The target is a tautomerase family protein from Ramlibacter.

Target sequence: MPYVRIELPPVVSKEAAHRIGDAVHEAMVETIAVPPDDKFQLITQHPAGAIVCTPEYLGVKHTERALFIQIFLAPGRTLQQKRALYAMVARDVARAADVSPSDVLISLVETLRENWSFGDGIAHYTL

Starting nanobody, numbered sequentially along the chain: EVQLQASGGGLVQAGGSLRLSCAASGSTSDINSMAWYRQSPGKERELVAKSVFGLTTYADSVKGRFTISNDAAKNTVDLQMNSLKPEDTAVYYCNAKVSKITATDYDRRHVWGQGTQVTVSS

Computed backbone of the complex, before any changes:
């Protein structure tokens, strides 16, 4: 079960936020073998000043329109899968949010199967 | 609108090679993936090879014999088929999965090229 956090600046509309969620999910299905029905997202629009992003890092320039995407998933995806994921997310989220791909920041958090509970206080992936 | 043009089929002896080519035109920046499928008589269309942003995957039956390659600058995807077997005989189809997700649009579809016959004689 992948879990996604999408942290949006105030300039992104509610309708665009929904489309950004769709874009991330499509990319996960296409590049890292996420089942189409495994959609778990928390989408948050932050007030002005709440997102702080350095204006330049590793040759990438960022603007006040920067947004952050965290994807939590079980270990085991390859570097090639991750590179495809980053590329597809950056293209499609940039389109949905009307921002530069340079303002789409992504982090993957690999989480052991024993570290998941999908409700009822049960460690579902250990059963 | 994306359009696909496939070429390169034909008749070949077992053990031989063929190269299929598929060229995409139109709104190619909306393409998520390009793939080759095949359909033998009496069977369902099956995935042979797929390329998604450089990530390649293959059907088990063709691994080690077929290679998918793409040229993003030319929007082409080729299927190099080596060590061909009679069971590789099929109509081969190029496919693109297109996704356009913007603030106001949500469009996801498959686009198919014309089939091209590959026949492998024993």

All structures and binding effects described here are predicted by computation, and none has been measured in a laboratory.

What happens when the binder receives S29D and N32L in CDR1 and Y106F in CDR3? The predicted effect is strongly negative, and the starting design stays. Ser29 makes backbone hydrogen bonds to the target's Arg91 and Arg95, but Asp29 keeps only the second. Leu32 retains Asn32's contact with the target's Met88 and adds Glu26, but its hydrocarbon side chain cannot replace the hydrogen bond to Arg91. Phe106 leaves the target's Arg19 for Asp22, Ala23 and Glu26. Elsewhere, the binder's Lys50 gains a salt bridge to the target's Glu30, and its Ala103 leaves the target's Ala16. Losing bonds to Arg91 may matter, though no edit is tested alone.

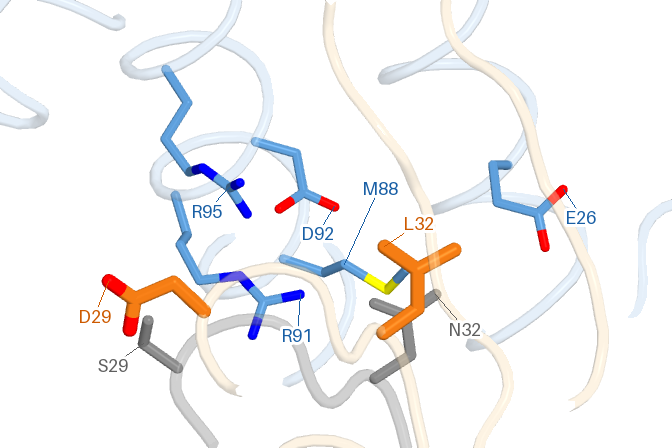
N32L and S29D near the target's Met88, Arg91 and Arg95, with old side chains gray, new ones orange and target residues blue. Here and below, any dashes link polar atoms that lie close in one sampled model; a bond that most other predictions lack is treated as absent in the text.

How does the starting design respond to F53L in CDR2 with I101F and T102V in CDR3? It comes out far behind in the prediction, with no reliable placement on the target. Before the edits, Phe53 lies against the target's Ala84, Ala87, Met88 and Arg91, Ile101 rests on Arg19 and Ala23, and Thr102 only grazes the surface. Shrinking one hydrophobic contact while enlarging another could spoil the fit, but there are no dependable new contacts to check.

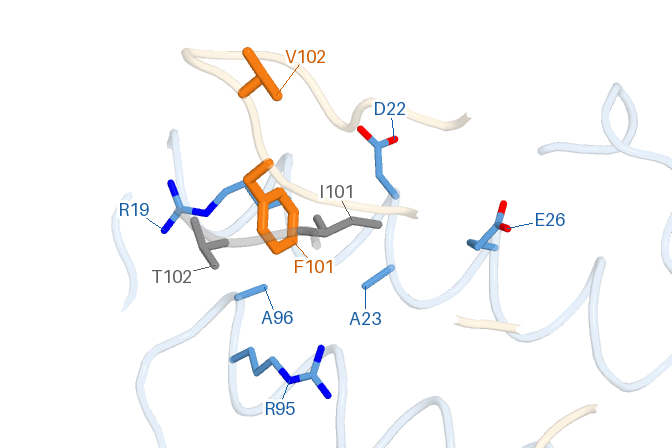
I101F and T102V beside the target's Arg19, Ala23, Arg95 and Ala96.

What about I101V, A103P and Y106F, all in CDR3? The predicted effect is positive, and this becomes the best design so far. The smaller Val101 moves from the target's Arg19 and Ala23 to Asp92, Arg95 and Ala96. Pro103 touches the target's Ala96, where Ala103 touched Ala16. Phe106, lacking tyrosine's hydroxyl, again trades the target's Arg19 for Asp22, Ala23 and Glu26. The loop appears to find a better seat, perhaps steadied by proline, but the credit belongs to the three edits together.

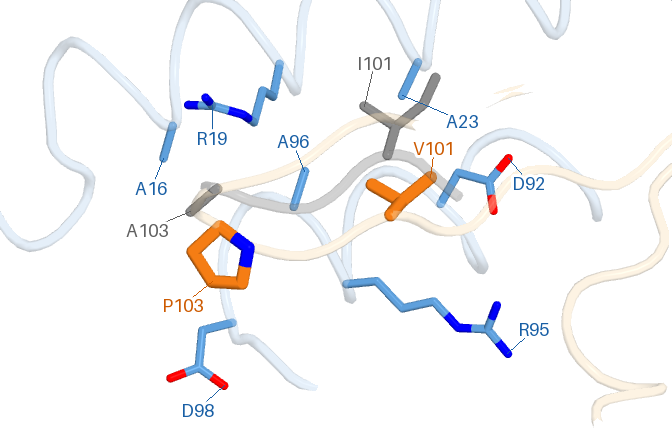
I101V and A103P among the target's Ala16, Arg19, Asp92, Arg95 and Ala96.

With those edits carried forward, what follows from K50R and G54P in CDR2 and the reversal P103A? The variant falls far behind in the prediction, and its position is uncertain. Previously, Lys50 brushes the target's Glu30, Gly54 hydrogen-bonds through its backbone to Gln80, and Pro103 sits on Ala96. Proline restricts the backbone where glycine allows unusual angles, so G54P may distort CDR2, though the other edits could contribute.

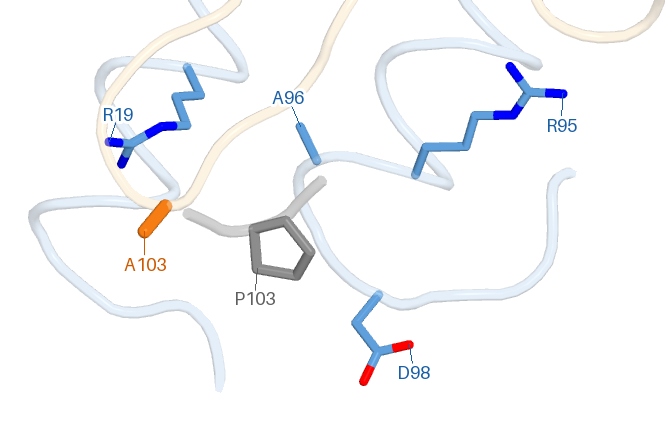
P103A near the target's Arg95 and Ala96, with the variant laid onto the earlier design's pose.

What does P103Y do by itself? Its predicted effect is negative, so Pro103 stays. Tyr103 gains a backbone hydrogen bond to the target's Arg19 but gives up proline's contact with Ala96. The bond does not require an aromatic ring, and a compact, rigid residue may simply suit this bend better.

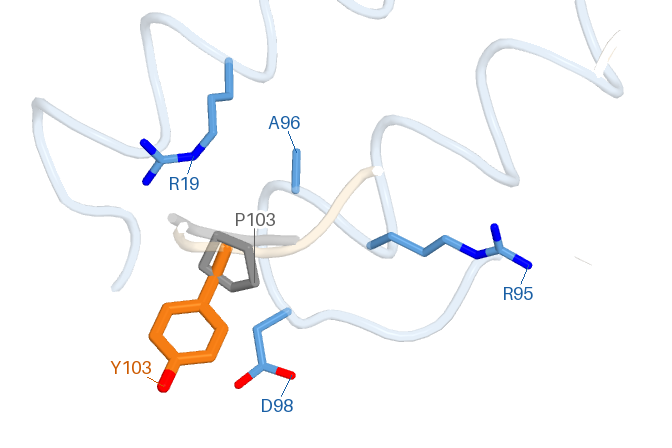
P103Y with the target's Arg19 and Ala96.

Next, how do D30E in CDR1 and T104D in CDR3 fare? The prediction puts them far behind and cannot settle on a complex. In the best design so far, Asp30 forms a salt bridge with the target's Arg95, and Thr104 makes a backbone hydrogen bond to Arg19. Glutamate keeps the charge but changes its reach, while Asp104 brings negative charge near the target's Glu15. Either could be responsible.

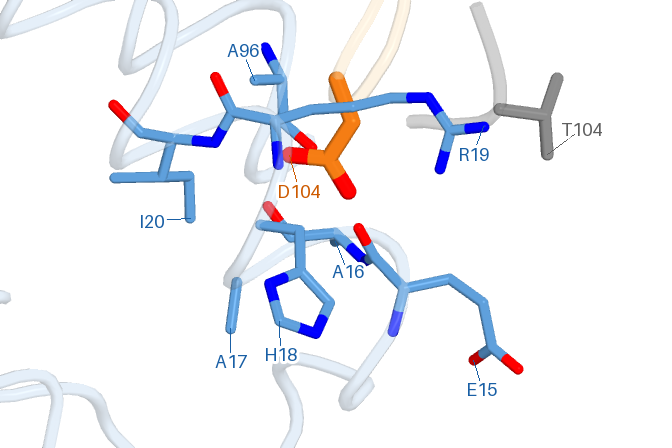
T104D near the target's Glu15 and Arg19, with the variant laid onto the earlier design's pose.

Suppose S29N in CDR1 is combined with V52P and L55M in CDR2: what results? The predicted effect is large and negative. Asn29 preserves both backbone bonds to the target's Arg91 and Arg95. Pro52, like valine, makes only glancing contact, and Met55 keeps leucine's contacts with the target's Thr31, Gln80 and Gln81 while adding Ala84. These contacts do not explain the drop; strain from proline is one possibility.

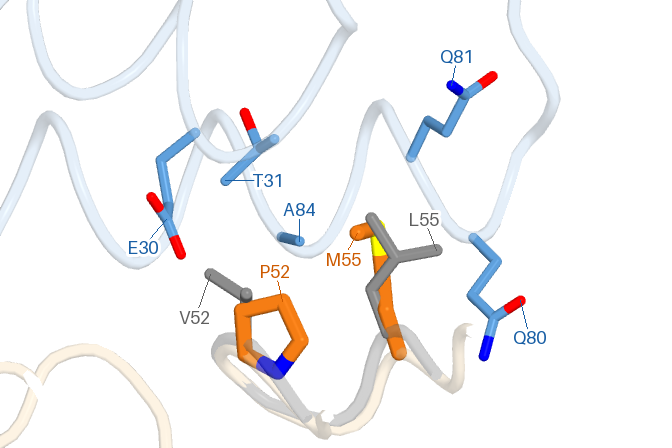
L55M and V52P facing the target's Glu30, Thr31, Gln80, Gln81 and Ala84.

What is the effect of F53L on its own? It comes out far behind in the prediction. Leu53 still touches the target's Ala84 and Met88 but loses Ala87 and Arg91. A broad, flat ring can cover small alanines and lie along methionine and the hydrocarbon stem of arginine. Leucine is also hydrophobic, but apparently too small for this helical patch. This may account for part of the loss in the earlier round containing F53L.

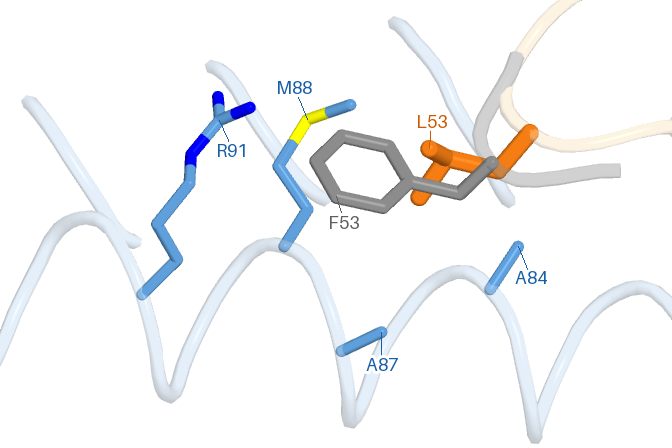
F53L against the target's Ala84, Ala87, Met88 and Arg91.

Where do N32R, P103Y and T104D together leave the binder? Far behind in the prediction, without a trustworthy binding position. The original residues touch the target at Met88 and Arg91, at Ala96, and at Arg19, respectively. P103Y is already unfavorable alone, and Arg32 may add crowding and charge repulsion beside the target's Arg91.

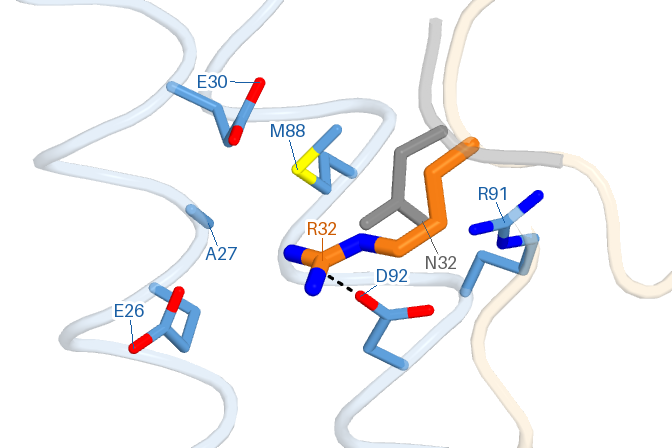
N32R near the target's Glu26, Met88 and Arg91.

What comes of D30K in CDR1 with R108P in CDR3? The predicted effect is sharply negative, and again no clear pose emerges. Asp30 normally pairs with the target's Arg95, while Arg108 lies against Glu26 and forms a salt bridge with it. Lysine reverses the first charge and proline removes the second. Losing both pairs is a plausible cause, although their shares are unknown.

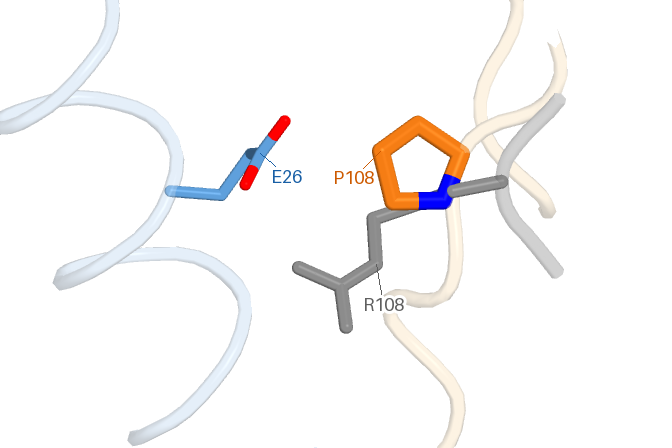
R108P beside the target's Glu26, with the variant laid onto the earlier design's pose.

How does L55S in CDR2 compare with the best design so far? It comes out roughly level in the prediction and is not adopted. The small, polar Ser55 keeps the target's Gln80 but loses Thr31 and Gln81, while the binder's Val52 now rests on the target's Glu30. Either that contact compensates, or leucine contributes little on this largely polar surface.

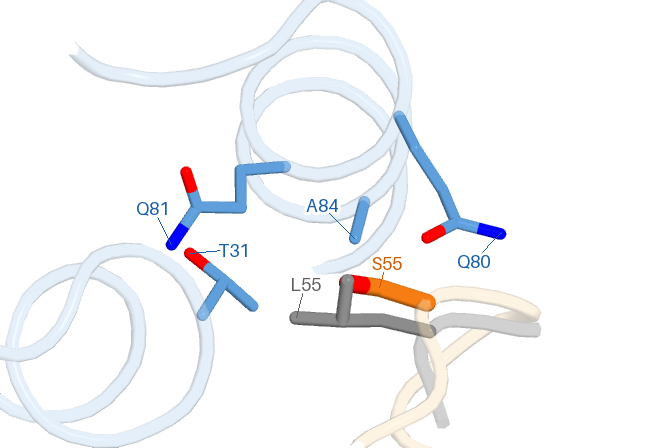
L55S with the target's Thr31, Gln80 and Gln81.

What does S33Q, just after the binder's Asn32, bring? The predicted effect is negative. Despite its length, glutamine only skims the target's Glu30, as serine does. The binder's Ser99 gains a hydrogen bond to the target's Glu26, while its Gly54 loses the bond to Gln80. The added bulk may nudge nearby loops without making a useful contact of its own.

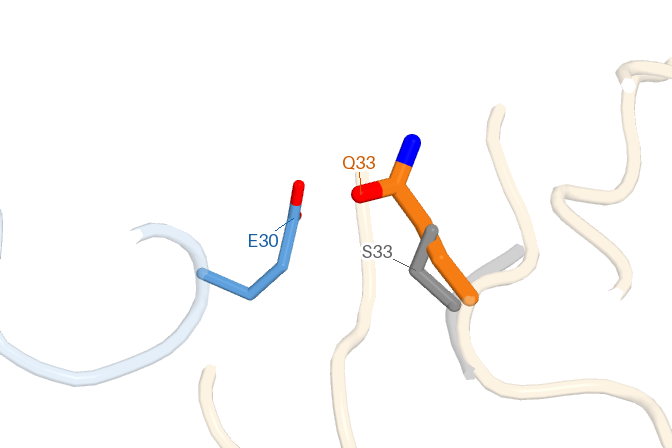
S33Q beside the target's Glu30.

How do T102S, P103S and T104R perform in CDR3? They come out behind in the prediction. Ser102 remains as peripheral as threonine, Ser103 only grazes the target's Ala96 where proline rested on it, and Arg104 keeps the backbone bond to Arg19. A floppier loop, or a positive charge near that arginine, might explain the cost.

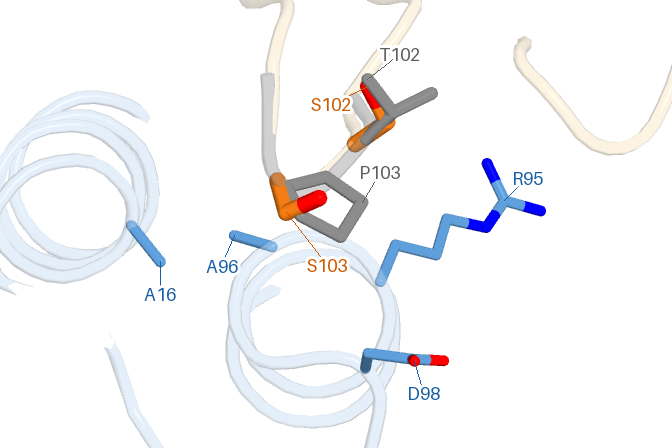
P103S and T102S near the target's Ala16, Arg95 and Ala96.

What happens with the single CDR1 edit N32S? The predicted effect is positive, making this the best design so far. Ser32 gives up the target's Met88 but keeps the hydrogen bond to Arg91. The binder's Lys50 gains a salt bridge to the target's Glu30, and its Gly54 loses the bond to Gln80. Both of those shifts also occur in losing rounds, so neither explains the gain alone. A small polar residue may fit more easily here, consistent with the poor showing of the leucine and arginine variants.

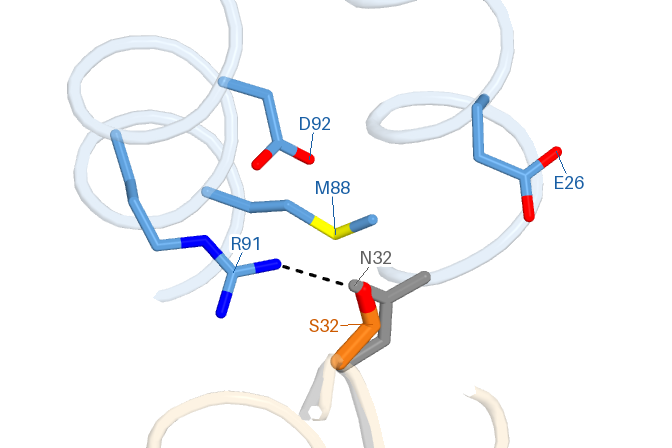
N32S near the target's Met88 and Arg91.

With Ser32 in place, what do S99T and D107T in CDR3 do? The pair comes out ahead in the prediction and is kept. Thr99 lightly touches the target's Asp92 as well as Arg91 and Arg95, and neither Asp107 nor Thr107 makes a lasting contact. The binder's Ser32 loses its bond to the target's Arg91, and its Pro103 leaves Ala96, so neither contact appears essential. The contacts do not explain the gain, which may reflect loop shape or one less negative charge near an acidic surface.

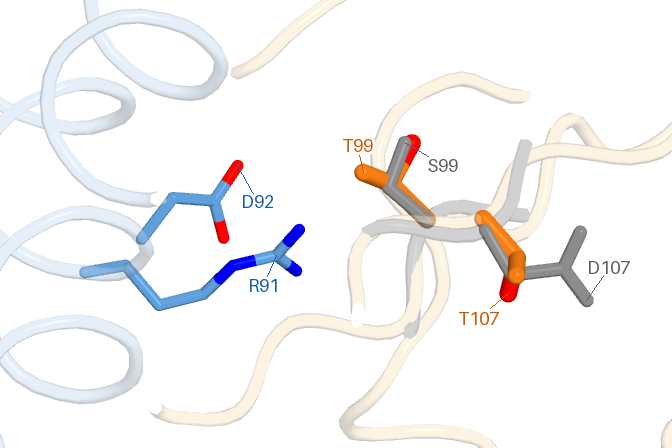
S99T and D107T, with the target's Arg91 and Asp92.

The best design overall carries N32S, S99T, I101V, A103P, Y106F and D107T. It comes out far ahead of the start in the prediction, with a confidently modelled interface.

Final sequence: EVQLQASGGGLVQAGGSLRLSCAASGSTSDISSMAWYRQSPGKERELVAKSVFGLTTYADSVKGRFTISNDAAKNTVDLQMNSLKPEDTAVYYCNAKVTKVTPTDFTRRHVWGQGTQVTVSS

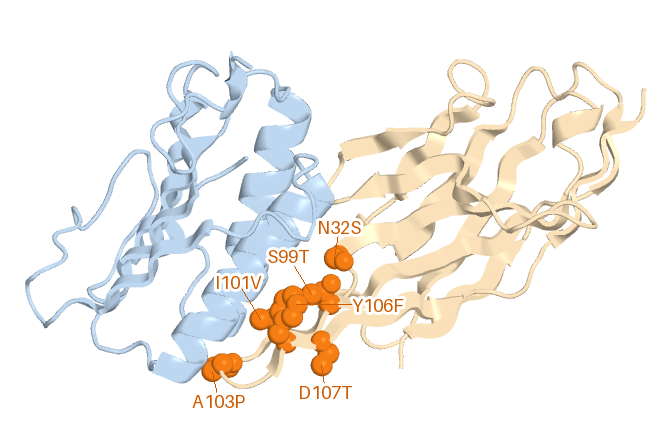
The final complex, with the target pale blue, the binder pale orange and side chains that differ from the start as orange spheres.

For this target, the predictions favor an aromatic ring at binder position 53, covering the target's Ala84, Ala87, Met88 and Arg91. They also favor complementary charges: the binder's Asp30 meets the target's Arg95, while its Lys50, Lys97 and Arg108 meet the acidic Glu26 and Glu30. The binder's backbone at positions 29 and 31 holds the target's Arg91, and position 29 also reaches Arg95.

In CDR3, the favored combination puts a compact Val101 against the target's Asp92, Arg95 and Ala96, proline at 103, Thr104 against Glu15, and Phe106 against Asp22 and Glu26. Small polar side chains suit binder positions 32 and 33, while 55 tolerates either leucine or serine. The clearest changes to avoid are shrinking Phe53 to leucine and adding bulk at 33 or 103. Prolines in CDR2 and disrupted salt bridges also look unfavorable in the predictions, though they are tested only alongside other edits.